Q: What are the starting sequences, and how does the design sit?

A: The target is a phage head-tail joining protein domain-containing protein from a Planctomycetaceae bacterium.

Target: MNMLQSGLAWLAAKQKKHASSRVVYIRDGKRYSVDAILGSTKYDIVDETGFKISGHAIDFLIRAVDLPLVPESGDQIVADGIVHEVADLGDGFWRWCDPHGITRRIHTNLFKDKK

Starting minibinder: QLLFNINEDAEFEEDSQELEDMLATALLYMKGFLSEKKEVGKLSEKQKEQLKEISENYSKLNKILEKYPKQKEKFSDIISKLDKDFDEVIKKAN

Folding the sequences together gives this model.
Amino acid sequence: MNMLQSGLAWLAAKQKKHASSRVVYIRDGKRYSVDAILGSTKYDIVDETGFKISGHAIDFLIRAVDLPLVPESGDQIVADGIVHEVADLGDGFWRWCDPHGITRRIHTNLFKDKK
Amino acid sequence: QLLFNINEDAEFEEDSQELEDMLATALLYMKGFLSEKKEVGKLSEKQKEQLKEISENYSKLNKILEKYPKQKEKFSDIISKLDKDFDEVIKKAN
């Protein structure tokens, strides 16, 4: 099964290649260019047959001092031209990575729908 | 056979997000600090505390990675860069 290994391996490849990536955080049309590290959060998906499948959402790990706002619904992150929408995965839109408030882990889903 | 591989993967899965948190915190802090502190200057008391916390976090990261030799190898370049960046920060603080 898999998926956590895939997410961590993908994160490690990204970190090995650039250490971090420049992304654009967007709220109400305002843009914040910040460094981010990609991560993942495991969650379970129960399909229409009741079969449980584990998955990983895309997370952006961002230094709190670089992003002077608290992530909330409607915010977006653009990474490598791909739009991600800040999302509540059941435990909020984000959490601290550390007990000292250095790094936020921000949860996202891909934003693919036309509107 | 496959079952053993799944069990190893599940064990790493429990530690993997903690590793992400620790690694990201260290990398982002060091990148930001080095870009901001190109010139010599005293660390603020807040920066000194954060550096100590990052150093402690880094020790914990290394302990977790000893449990996972395959993943330790995957992270070796990143860890080596982090070691160099950390040494540079300490050198600039003195």

Every structure and outcome here is a computed prediction, not an experimental finding. The binder lays its second helix across the target's strands. Binder Gln17, Glu20, Asp21 and Thr25 make polar contacts, while Ala24, Leu27 and Leu28 rest on target Ile37.

Q: What does binder isoleucine 78 to phenylalanine do?

A: Computed binding goes down, so the starting design remains the incumbent. In the fourth helix, Ile78 only grazes target Gln15, and the larger ring finds no lasting partner. The pose shifts, and new contacts elsewhere apparently fail to compensate.

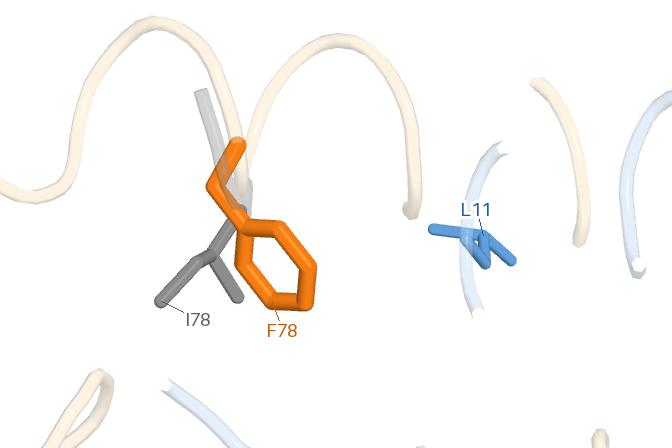
Isoleucine 78 to phenylalanine near target Leu11, with the old side chain gray, the new one orange and target residues blue. Each close-up shows one of several predicted models, with close polar atoms joined by dashes; the text counts only contacts that most of the models share.

Q: And glutamine 50 to glycine?

A: This mutant is predicted to bind much more weakly, with no reliable placement on the target. Gln50 has no stable target contact to lose, but glycine's flexibility may unsettle the third helix.

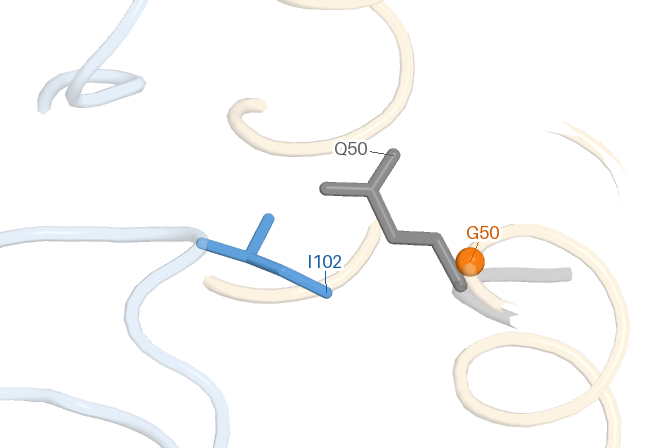
Glutamine 50 to glycine, shown with target Ile102.

Q: What about aspartate 21 to histidine?

A: Computed binding drops sharply, and the pose becomes uncertain. Asp21, in the second helix, forms salt bridges with target Arg95 and Arg105 and touches Cys97. Histidine lacks the negative charge that probably holds those arginines.

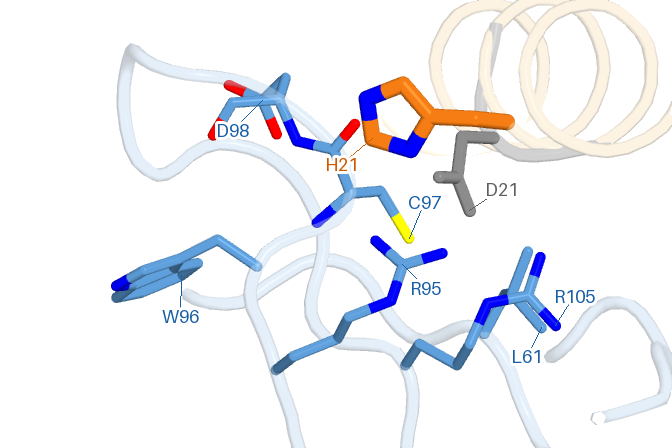
Aspartate 21 to histidine, with target Arg95, Cys97 and Arg105.

Q: How does leucine 28 to phenylalanine fare?

A: It is predicted to bind far more tightly and becomes the incumbent. Leu28 lies against target Asp35, Ile37 and Ile62. In a shifted pose, the phenylalanine leaves Asp35, keeps the isoleucines and reaches Leu61, Arg63 and Thr103. The broad ring seems to cover this largely hydrophobic patch more fully. Binder Gln50 also meets target His100.

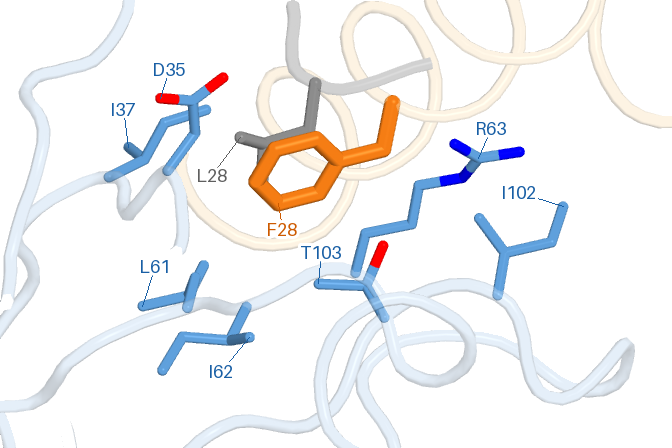
Leucine 28 to phenylalanine among target Ile37, Leu61, Ile62, Arg63 and Thr103.

Q: What happens with phenylalanine 28 to isoleucine?

A: Computed binding falls steeply, leaving no dependable pose. Isoleucine is hydrophobic too, but it is shorter and branches near the backbone, so it probably cannot span the patch from target Ile37 to Thr103.

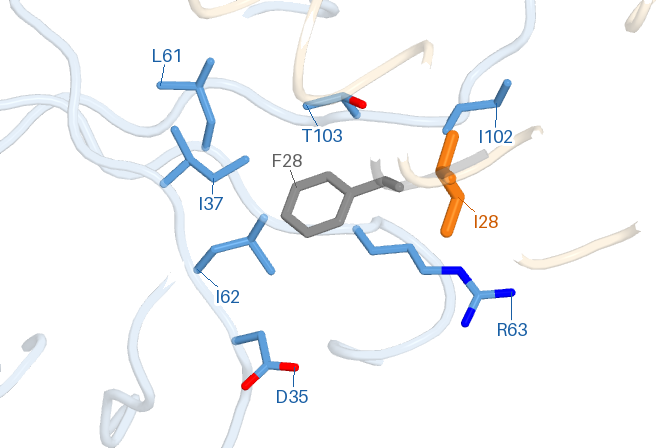
Phenylalanine 28 to isoleucine, with target Ile37, Leu61, Ile62 and Thr103.

Q: And threonine 25 to serine?

A: Computed binding is about unchanged, and the incumbent stays. Thr25 hydrogen-bonds to target Thr103 and rests against Asp98 and Ile102. Serine loses Ile102, but its hydroxyl keeps the Thr103 bond and adds one to Asp98. Other contacts are traded as the pose shifts. The methyl group appears dispensable.

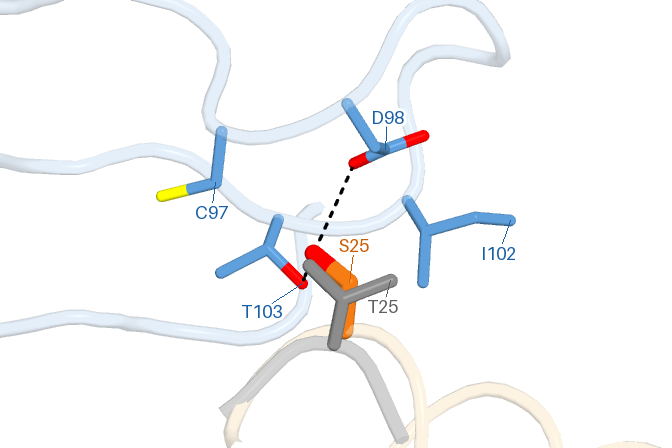
Threonine 25 to serine beside target Asp98, Ile102 and Thr103.

Q: What does glycine 32 to aspartate do?

A: The mutant is predicted to bind more weakly. Gly32, in the second helix, only brushes target Arg63, whereas the aspartate packs against it and forms a salt bridge. The pose shifts, and the added contact does not explain the decline.

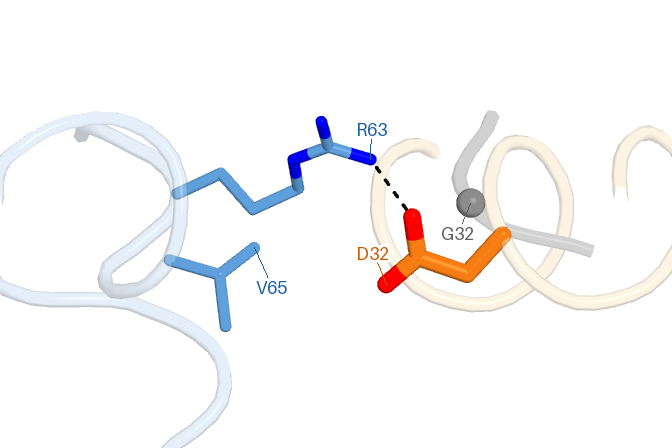
Glycine 32 to aspartate near target Arg63 and Val65.

Q: What about aspartate 21 to glutamine?

A: Computed binding goes down a long way, with no clear pose. Glutamine can hydrogen-bond, but being neutral it cannot replace the salt bridges to target Arg95 and Arg105.

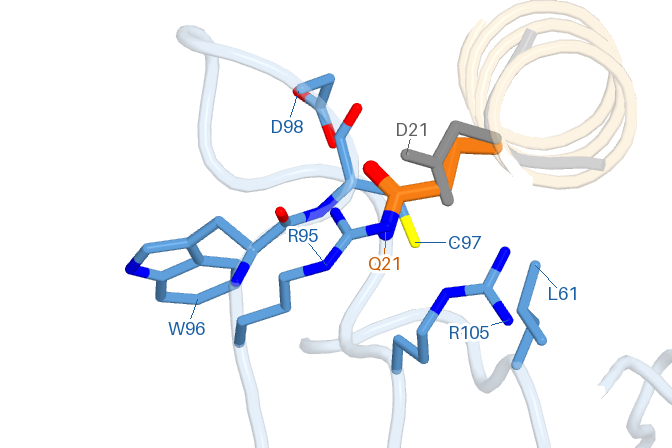
Aspartate 21 to glutamine, with target Arg95, Cys97 and Arg105.

Q: And aspartate 21 to tryptophan?

A: Much weaker binding is predicted, and the binder has no settled position. Tryptophan removes the charge facing the target's arginines and may also crowd the site.

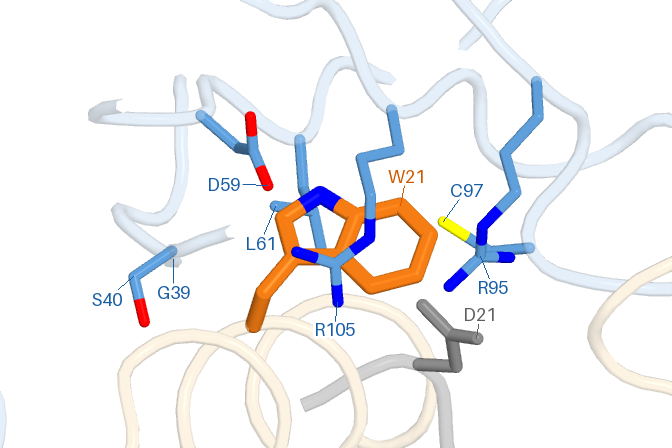
Aspartate 21 to tryptophan, with target Leu61, Arg95 and Arg105.

Q: How does leucine 23 to aspartate fare?

A: Computed binding plunges, and no trustworthy pose emerges. Leu23 makes no consistent target contact, so the cause may be internal: aspartate is a poor helix former and could disturb the second helix or its packing within the binder.

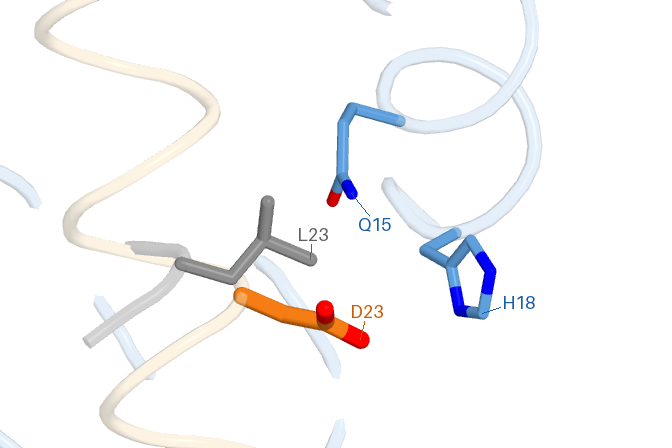
Leucine 23 to aspartate near target Gln15 and His18.

Q: What does glutamate 36 to lysine do?

A: Predicted binding holds roughly level, and the mutation is not kept. Glu36, in a loop, forms a salt bridge with target Arg63, while the lysine has no regular partner in the shifted pose. That bridge seems to contribute little.

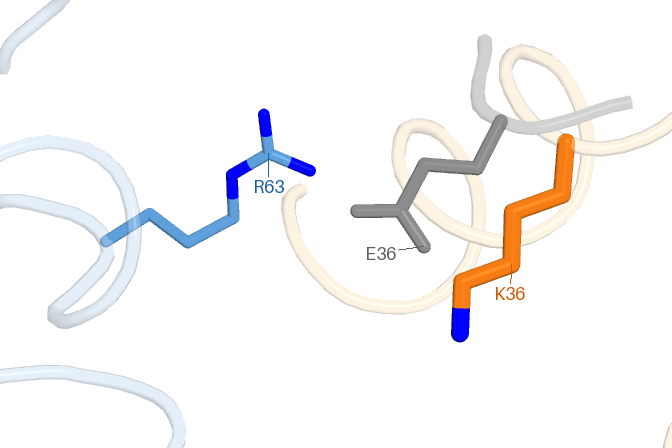
Glutamate 36 to lysine near target Arg63.

Q: And aspartate 21 to glycine?

A: It is predicted to bind far more weakly, with an uncertain pose. Glycine offers target Arg95 and Arg105 no side chain and may loosen the helix. Since small, polar and bulky replacements all lose, the missing negative charge is the likeliest common cause.

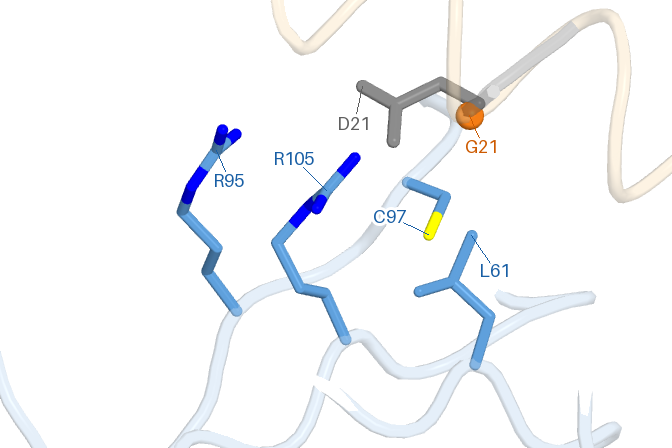
Aspartate 21 to glycine, with target Leu61, Arg95, Cys97 and Arg105.

Q: What about tyrosine 29 to aspartate?

A: Computed binding goes up, and this mutant, which retains Phe28, is the new incumbent. Both side chains rest on target Ile102, so the local contact does not explain the gain. The pose shifts: binder Lys81 reaches target Ala19, while binder Glu20 loses its bond to the target's Ser40 backbone and binder Gln50 leaves target His100. The benefit may lie in this reseating.

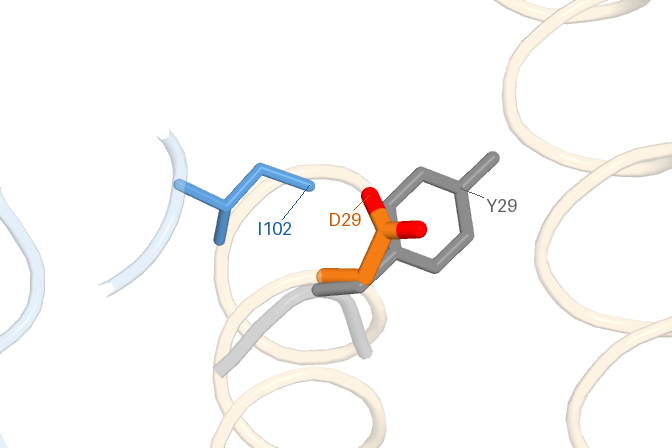
Tyrosine 29 to aspartate beside target Ile102.

Q: What happens with threonine 25 to valine?

A: The mutant is predicted to bind much more weakly. Valine resembles threonine in shape but has no hydroxyl. It touches target Cys97 and Asp98, losing the Thr103 hydrogen bond and the Ile102 contact, and binder Ala24 slips off target Ile37. Since serine is tolerated, the hydroxyl is probably what matters.

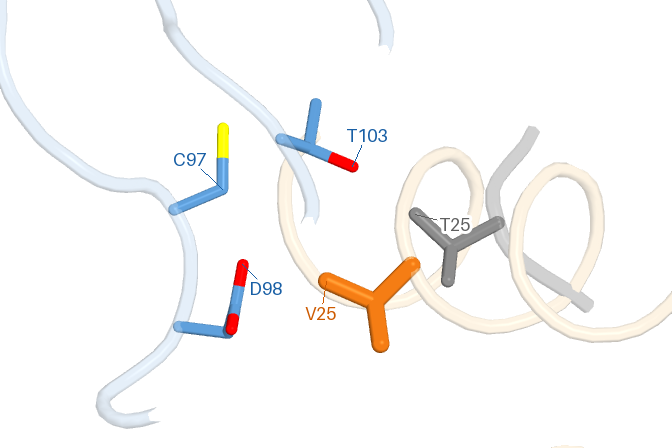
Threonine 25 to valine, with target Cys97, Asp98 and Thr103.

Q: And phenylalanine 28 to leucine?

A: Computed binding goes down sharply. The restored leucine touches target Asp35, Ile37, Ile62 and Arg63 but misses Leu61 and Thr103. As the pose shifts, binder Gln17, Glu20 and Thr25 also lose contacts, suggesting that the ring helps seat the whole helix.

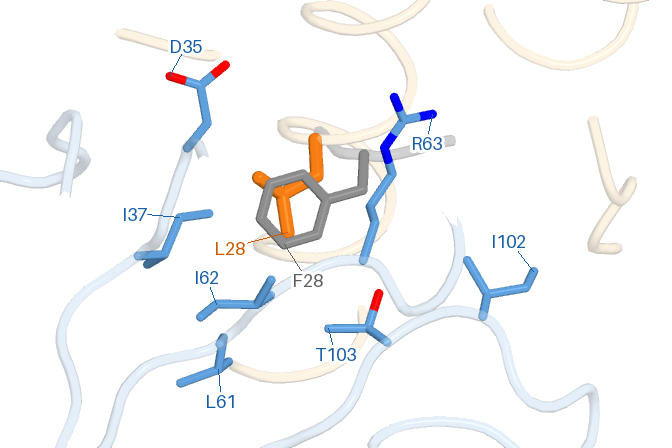
Phenylalanine 28 to leucine among target Asp35, Ile37, Leu61, Ile62, Arg63 and Thr103.

Q: How does binder lysine 37 to glutamine fare?

A: Far weaker binding is predicted. This loop lysine has no persistent target contact. The glutamine gains a backbone hydrogen bond to target Gln5, but the pose moves and binder Ile78 and Lys81 leave target Ala19. Losing that fourth-helix support may contribute, though why the mutation causes it is unclear.

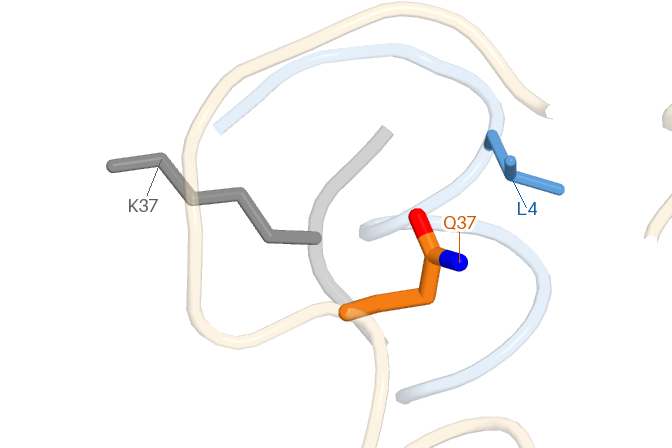
Lysine 37 to glutamine near target Leu4.

Q: What does leucine 3 to asparagine do?

A: Computed binding goes down. Leu3, in a loop near the binder's amino terminus, has no stable hold on the target, while the asparagine touches target His100 and makes a backbone hydrogen bond to it. In the shifted pose, binder Gln17 loses its backbone bond to target Arg105 and binder Glu20 leaves target Gly39, which may outweigh the added contacts.

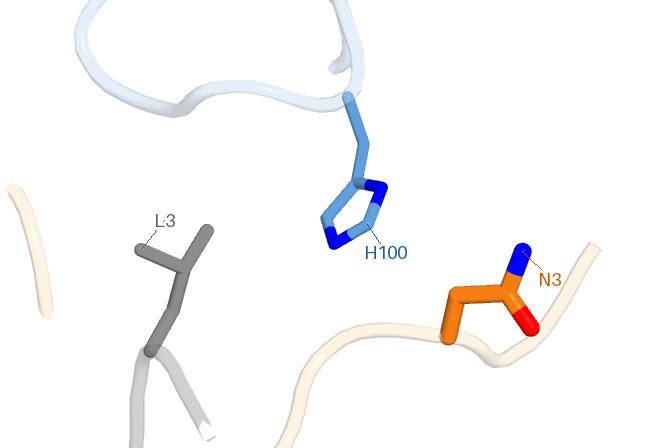
Leucine 3 to asparagine beside target His100.

Q: Which design comes out best overall?

A: The one carrying leucine 28 to phenylalanine and tyrosine 29 to aspartate. It has a confidently modelled interface and is predicted to bind far more tightly than the start.

Final design: QLLFNINEDAEFEEDSQELEDMLATALFDMKGFLSEKKEVGKLSEKQKEQLKEISENYSKLNKILEKYPKQKEKFSDIISKLDKDFDEVIKKAN

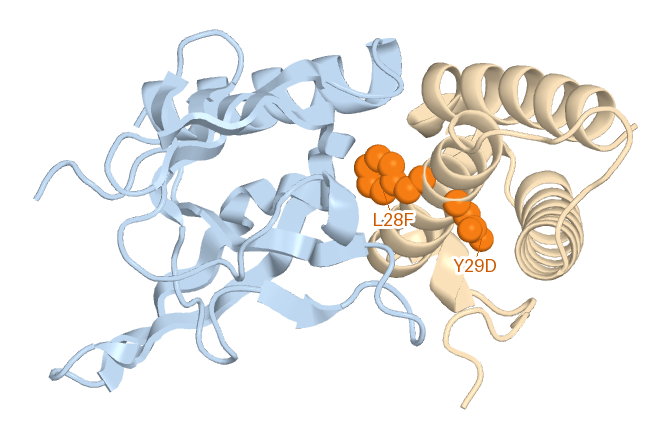
The final complex, with the target pale blue, the binder pale orange and the side chains that differ from the start as orange spheres.

Q: What does this target want from a binder?

A: The predictions favor a helix with aspartate at binder position 21, facing target Arg95 and Arg105; a small hydroxyl side chain at 25, bonding to target Thr103; and phenylalanine at 28, covering target Ile37, Leu61 and Ile62. At 29 they prefer aspartate to tyrosine, for unclear reasons. Binder Gln17 and Glu20 add polar contacts, Ala24 and Leu27 add hydrophobic packing, and Asp77 and Lys81 lend support from the fourth helix, though none of these is varied here.

They disfavor losing the charge at 21, the hydroxyl at 25 or the ring at 28, and adding bulk at 78. A new contact, as at binder positions 3, 32 or 37, does not guarantee tighter predicted binding. Residues without a steady target contact, such as binder Leu23 and Gln50, can still be costly to replace, particularly with side chains that suit helices poorly.